Target, putative pre-16S rRNA nuclease from Burkholderia mallei: MSAALSRDATLLAFDYGEKRIGVAVGNLLTRTARALVIVRNLNREHRFKAVGELIAEWKPDALVVGLPLHPDGAPHEMTQRAMRFGNQLNGRFNLPVSWVDERYSSVEARAGLRARGDAADRVDAEAARVILQQYLDGLPDHHEFN

Starting antibody Fv, with VH and VL each numbered sequentially: VH: QVQLQESGPGLVKPSETLSLTCTVSGFSVSDHGLHWVRQAPGKGLEWLGVIFSRGRTFYNTPFTSRLTISVDTSKNQFSLKLSSVTAADTAVYYCARGANGIIDHWGQGTLVTVSS VL: EIVLTQSPDFQSVTPKEKVTITCRASQSVLFILHWYQQKPDQSPKLLIKHASDLVSGIPSRFSGSGSGTDFTLTINSLEAEDAATYYCQQNVGMPYTFGQGTKLEIK

Co-folded model of the target and the binder:
């Protein structure tokens, strides 16, 4: 990561799903992520209005989107939808979008957090937290943010 | 049509600041990530940095202390300043437009020579 | 930082031949790998995005493949106008990086 971001930079991460979008927030100073909320994916207007409100509130410096893949690394239909969503985030808000491989961390997180009906929102928001935490853990310890 | 054009001095003295402006047409500087890339004579492409909305900048590691990228939305321009230049900074400098981190349009490039 | 290493650095090629250029990433870049062509004294031009998606207006003799760490650009039947330097580039994360380039010359 370049040094242009401040050490307290804010990130939002997204776990895109057809019905719900999990959202997490994180900070480069603490290098920790927390589950934030879900956005219901009712239609284009609703999802981007809701995401736009989150971006206005949190003023993130960068965005992160998870890419679901088959275990062998092959893309599938949800991979393309997640990429399209991330590209739309970039185009609508002019913020950088980084990509995280969900194959090993997201699947394990969802399996470990599989829940009753009211916990579905928690599972999706927690999946977004795992995505963002994976991104933060992969960043160099220093020098890329000055 | 999307176009980007670099302008600025072609000769800069060592220790001074290299300053370039990119004038764009066919899109708004506020809608895209805006990149600078350079190429030393006979060498490959080197990504310098990018600027996004609200002045968010990301610089390649070797340039973090010397590089400033800025945007002027009223003129539909963005600029590069590289301080404390040496002969190693002699290169062709390209401004470029990003589409989610893919560079889809490039300026013509302008040679900047650092020499006494 | 993700290092992209191209092979070969230079290749002298004959028209009509199939040419293959490789790009190896120091860590997975998923499908987030792009190819550019730079003809002598010109700016780079985007050829292929996301490993294999040919950009509109680029001749069909160009193709790309690969994922993860190993990627290939193929020119199926080389034409004289394809003499250029080719670069791979990733944007899976910052900083964005280019490969060192592969120069093709006509024999």

All structures and outcomes here are computed predictions, and none has been tested by experiment.

## Candidate 1

Against the starting design, which is the first template, the variant with VH S30T, VH H32L and VL P95L is predicted to lose on affinity. VH T30 keeps its backbone hydrogen bond to target N94, but VH positions 32 and 33 lose theirs as the pose shifts, and VH F52 no longer packs against target N94 and L95. This loosening probably outweighs the new contact between VL L95 and target E144.

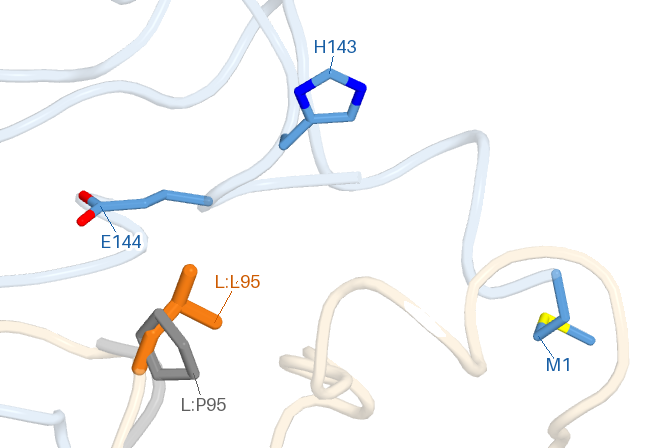
VL P95L beside target M1, H143 and E144, with the old side chain gray, the new one orange and target residues blue. These views use one predicted model apiece and draw its polar contacts as dashes; the discussion ignores those that don't recur across predictions.

## Candidate 2

The variant with VH S53L, Y59F and N100L is predicted to bind far less tightly than the template. It cannot be placed reliably on the target, so its contacts are unknown. In the template, VH S53 hydrogen-bonds to the backbone of target F93 and N94, and VH N100 to target N87. Leucine side chains cannot make such bonds, which may contribute to the loss.

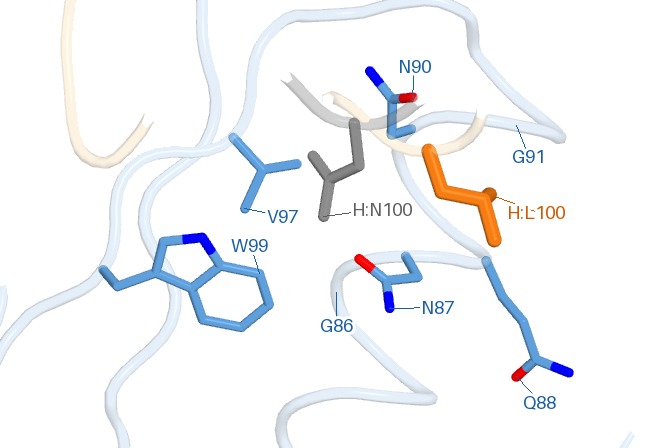
VH N100L with target N87, N90, V97 and their neighbors.

## Candidate 3

For VH F52Q, S53I and R56Q, the model expects binding to fall sharply. No dependable pose emerges. The substitutions remove the aromatic ring lying on target N94, L95 and P96, put a branched side chain beside target N94, and eliminate the salt bridge to target D61. Any of these could be responsible.

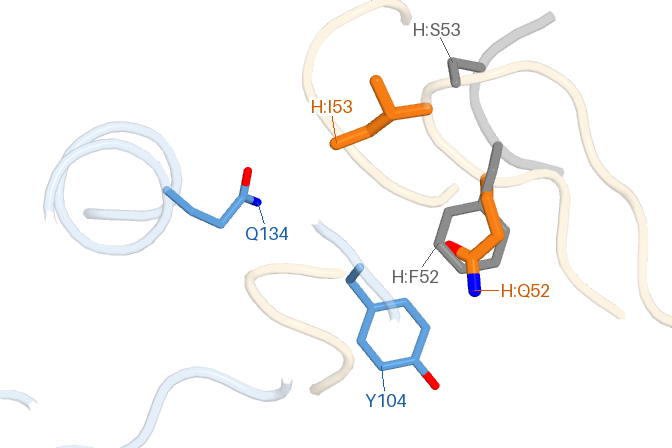
VH F52Q and S53I near target Y104 and Q134, with the old binder laid onto the new pose.

## Candidate 4

VH S30Y, VH H32S and VL F31I are expected to leave binding about unchanged, and the template stays. VL F31 rests on target L69, whereas the isoleucine meets target P75 and M83. In a shifted pose, VH S53 loses hydrogen bonds to the backbone of target F93 and N94, while VH R54 and R56 gain salt bridges to target D61 and D8, respectively. These changes may cancel.

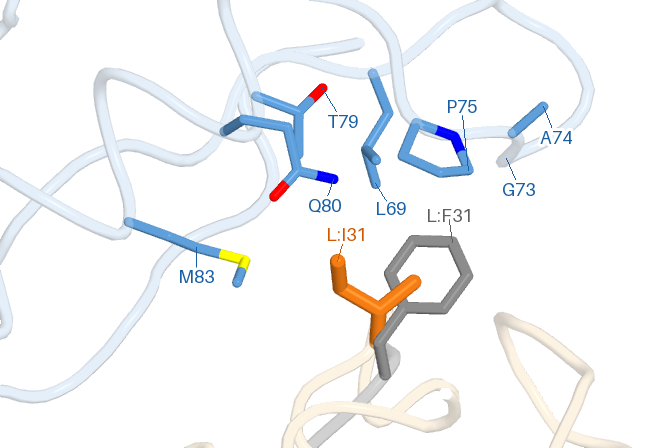
VL F31I among target residues including L69, P75 and M83.

## Candidate 5

Against the template, the combination of VH N100E, VL L30I and VL G93R wins on predicted affinity and becomes the new template. VH E100 keeps the hydrogen bonds to target N87 and N90, while its packing moves from target N90 and V97 to N87. VL I30 adds target L67, L69 and W99 to the leucine's contact with D101. VL R93 reaches target Y135 and G138, where glycine only grazed S98. Fuller burial of the hydrophobic patch around target W99 is a plausible cause, although no substitution is isolated.

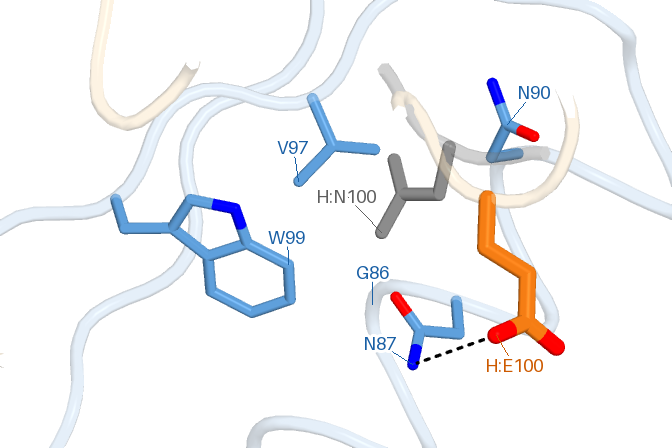
VH N100E with target G86, N87, N90, V97 and W99.

## Candidate 6

With VH D31N, VH S53A and VL F31L, the binder is predicted to hold the target more tightly, and all three substitutions enter the template. VH A53 lacks the serine hydroxyl but retains its packing and main-chain hydrogen bond with target N94. VL position 31 trades target T79 for P75 and stays on M83, while VH position 31 remains peripheral.

Elsewhere, VH E100 loses its hydrogen bond to target N87, VH G101 gains one to target N90, and VL I32 meets target L67. The benefit may come from a better fit across several loops.

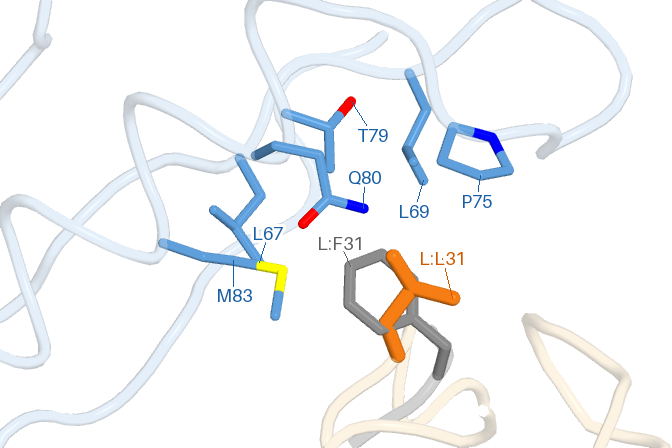
VL F31L with target P75, T79, M83 and nearby residues.

## Candidate 7

For VH F58M, VH Y59N and VL V92L, modelled binding falls steeply. The pose is too uncertain to interpret. In the template, VH F58 lies against target P96 and F145, VH Y59 against target N146, and VL V92 pairs its backbone with that of target W99. Losing both rings or disturbing that pairing could explain the drop.

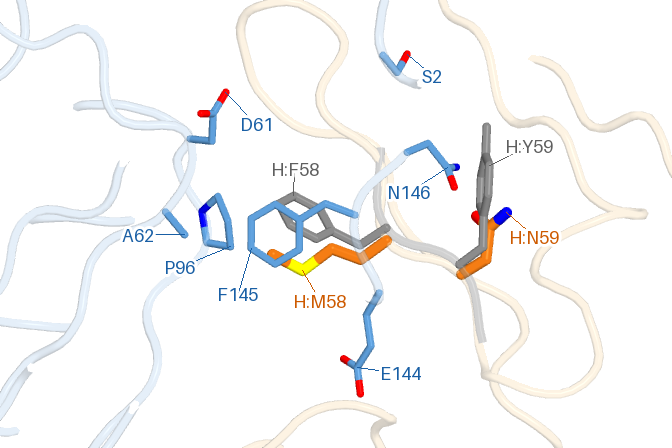
VH F58M and Y59N with target residues including P96, F145 and N146.

## Candidate 8

The prediction is that VH N31D and G98M strengthen binding, and both are carried forward. VH position 31, restored to aspartate, still only brushes target G91 and N94. VH M98 packs against target N90, where glycine made no stable contact, and VL H50 gains a hydrogen bond to target N87. The contacts suggest that filling space beside this target helix matters more than the change at VH position 31.

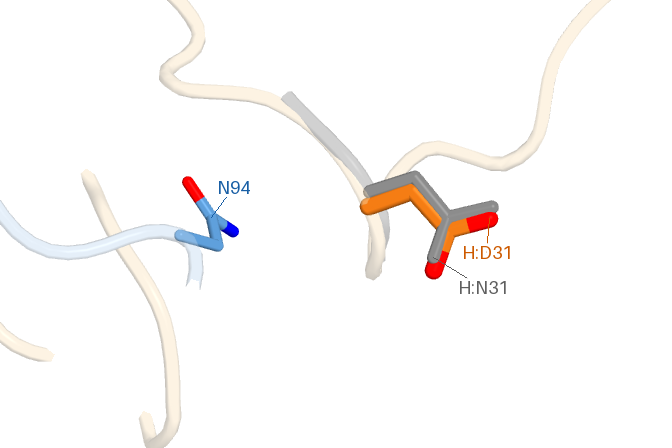
VH N31D beside target N94.

## Candidate 9

Against the template, the variant with VH D31N, VH M98Q and VL M94L ties on predicted affinity and is not adopted. VH Q98 keeps the packing on target N90 and adds a hydrogen bond to it, but VH E100 loses its own bond to that residue and its packing on target N87, possibly an even trade. VL L94 covers target P96 as methionine did, and VH position 31 stays marginal.

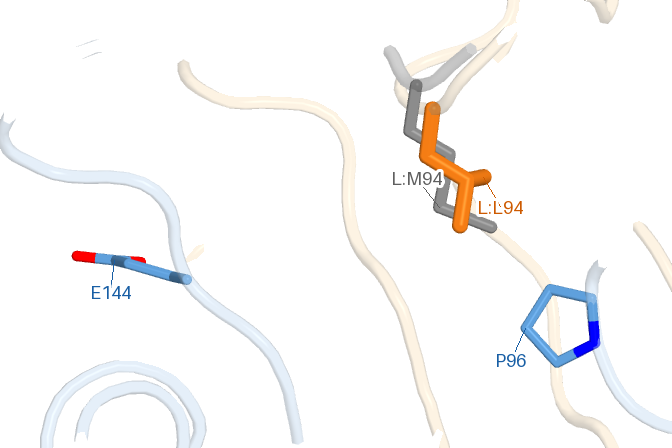
VL M94L with target P96 and E144.

## Candidate 10

The VH A53R and M98G variant is computed to bind less tightly than the template. VH R53 keeps the contacts with target N94, hydrogen-bonds to the backbone of target F93 and reaches L95. VH G98, however, gives up the packing on target N90, and VH R56 loses contact with target P60 and L95. The result fits a need for a side chain at VH position 98, although the arginine may also carry a cost.

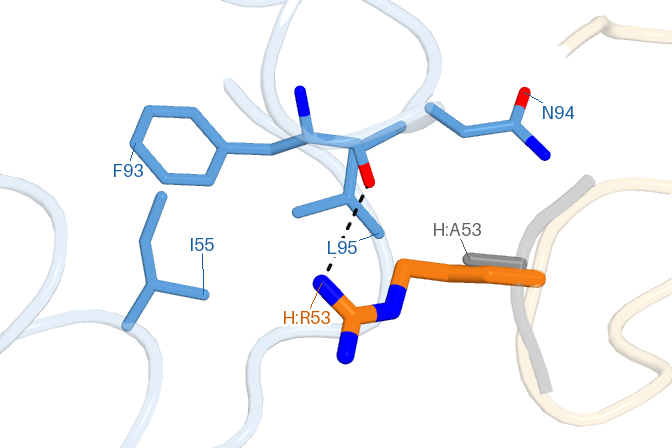
VH A53R with target I55, F93, N94 and L95.

## Candidate 11

For VH F52D, R56L and E100Q, the model expects a large fall in binding. It finds no trustworthy pose. Aspartate replaces the ring on target N94, L95 and P96 with a charge that is costly to bury, and leucine cannot form the salt bridge to target D61. These seem likelier causes than the milder change at VH position 100, since candidate 3 also replaces VH F52 and R56 and fares similarly.

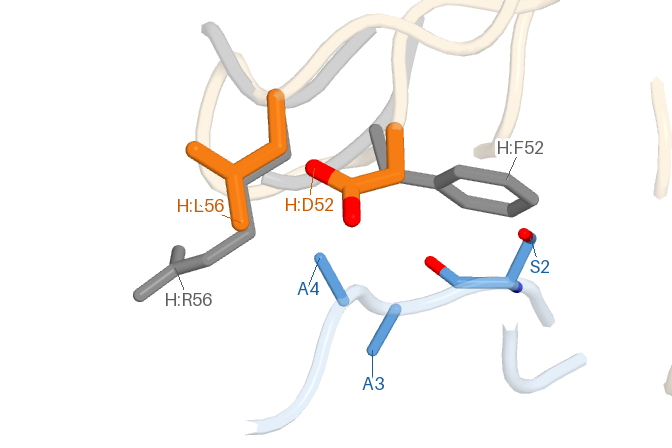
VH R56L and F52D near target S2, A3 and A4, with the old binder laid onto the new pose.

## Candidate 12

VH F58Y and M98I are expected to leave binding much as it is, so the template stands. VH Y58 stays on target P96, exchanges F145 for L5 and hydrogen-bonds to the backbone of target D61. VH I98 only skims target N90, and VH H32 loses its backbone bond to target N94, which may offset the tyrosine's gain.

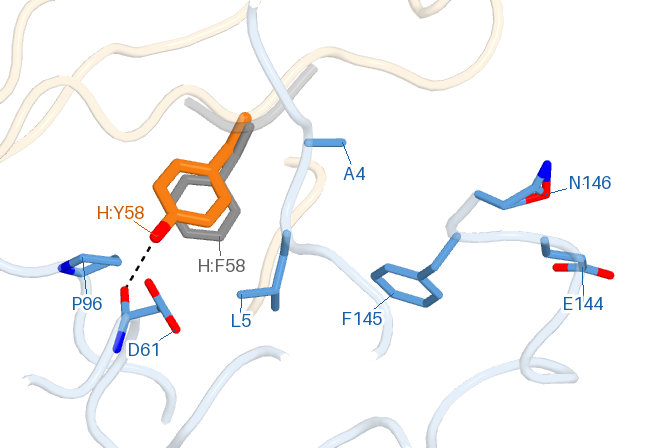
VH F58Y with target residues including L5, D61, P96 and F145.

## Candidate 13

Against the template, VH A53Q with VL H50N ties on modelled affinity and is not kept. VH Q53 preserves the contacts with target N94 and adds packing on L95 and a hydrogen bond to the F93 backbone. The shorter VL N50 still touches target M83 but loses the bond to N87. VH position 53 thus appears to have room for a long, flexible polar side chain.

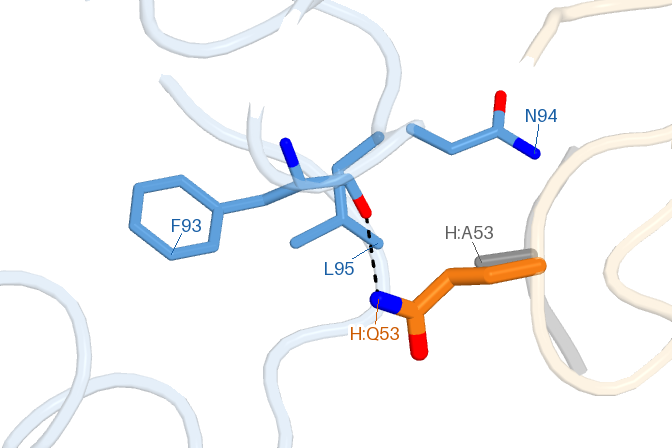
VH A53Q with target F93, N94 and L95.

## Candidate 14

The variant with VH S30D, VH H32Q and VL I30F is predicted to bind slightly less tightly than the template. Both VH positions keep their backbone hydrogen bonds to target N94. VL F30 covers much the same patch as isoleucine but misses target V100, while VL V92 and M94 lose their packing on target W99 and P96, respectively. The ring may be a little too bulky here.

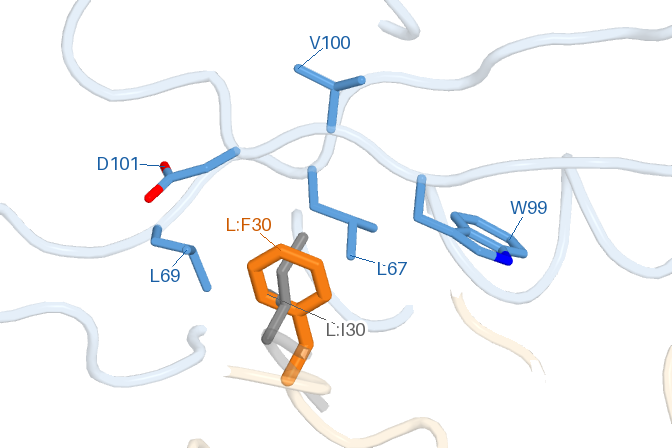
VL I30F with target L67, L69, W99, V100 and D101.

## Candidate 15

For VH Y59T and VL R93S, the model expects binding to hold, and the template is retained. VH position 59 exchanges packing on target N146 for a main-chain hydrogen bond with target A4. VL R93 makes only glancing contact with target S98 and Y135 in this template, so shortening it probably costs little.

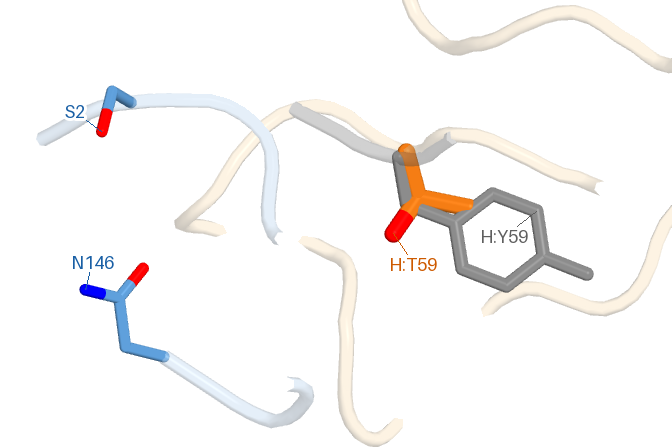
VH Y59T with target S2 and N146.

## Candidate 16

The prediction is that VH R56Q and VL H50R weaken binding relative to the template. VL R50 maintains the histidine's contacts with target M83 and N87. VH Q56 hydrogen-bonds to the backbone of target D61, but loses the salt bridge, the packing on D61 and L95, and the bond to the P60 backbone. Removing the positive charge beside this acidic residue is the likelier cause.

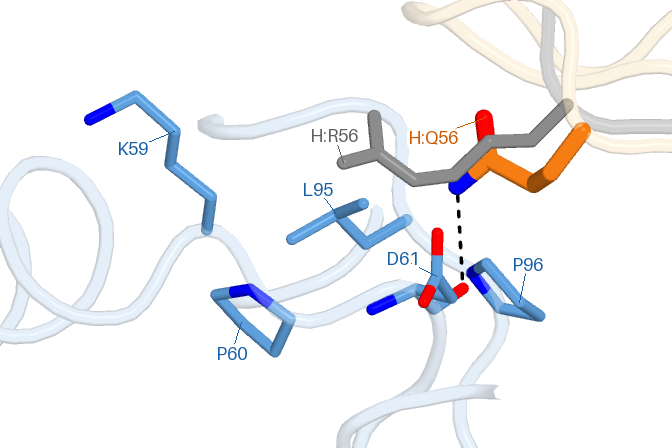
VH R56Q with target K59, P60, D61, L95 and P96.

## Final design and target preferences

Candidate 8 ranks best overall, with predicted binding far better than that of the starting design. It carries VH S53A, G98M and N100E, and VL L30I, F31L and G93R.

Final sequence: VH: QVQLQESGPGLVKPSETLSLTCTVSGFSVSDHGLHWVRQAPGKGLEWLGVIFARGRTFYNTPFTSRLTISVDTSKNQFSLKLSSVTAADTAVYYCARMAEGIIDHWGQGTLVTVSS VL: EIVLTQSPDFQSVTPKEKVTITCRASQSVILILHWYQQKPDQSPKLLIKHASDLVSGIPSRFSGSGSGTDFTLTINSLEAEDAATYYCQQNVRMPYTFGQGTKLEIK

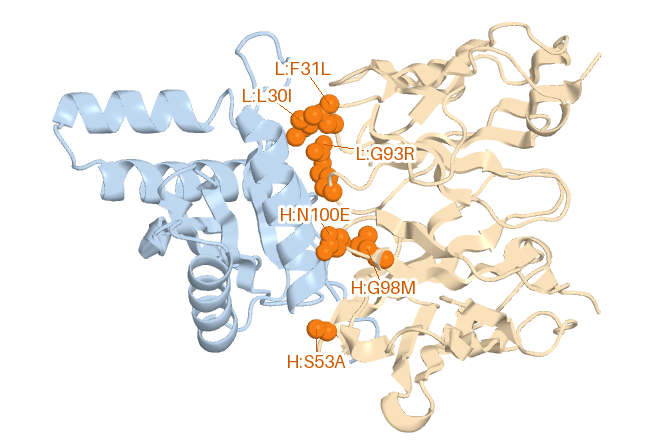
The final complex, with the target pale blue, the binder pale orange and side chains that differ from the start as orange spheres.

Because the substitutions come in groups, preferences at single positions are inferences. At the target loop from N94 to P96, the predictions favor backbone hydrogen bonds from VH positions 30, 32, 33 and 53, aromatic rings at VH 52 and 58, and arginine at VH 56 to pair with nearby target D61. Alanine suffices at VH 53, and glutamine is tolerated.

Along the target helix bearing M83, N87 and N90, they favor methionine, glutamine or isoleucine over glycine at VH 98, and a polar residue such as glutamate at VH 100. The hydrophobic surface of target L67, L69, P75, M83 and W99 suits aliphatic side chains at VL 30 to 32, with VL V92 bonded to the W99 backbone.

The predictions argue most strongly against combinations that strip VH F52 and R56 of their ring and charge, remove both rings at VH 58 and 59, or place leucine or isoleucine at VH 53.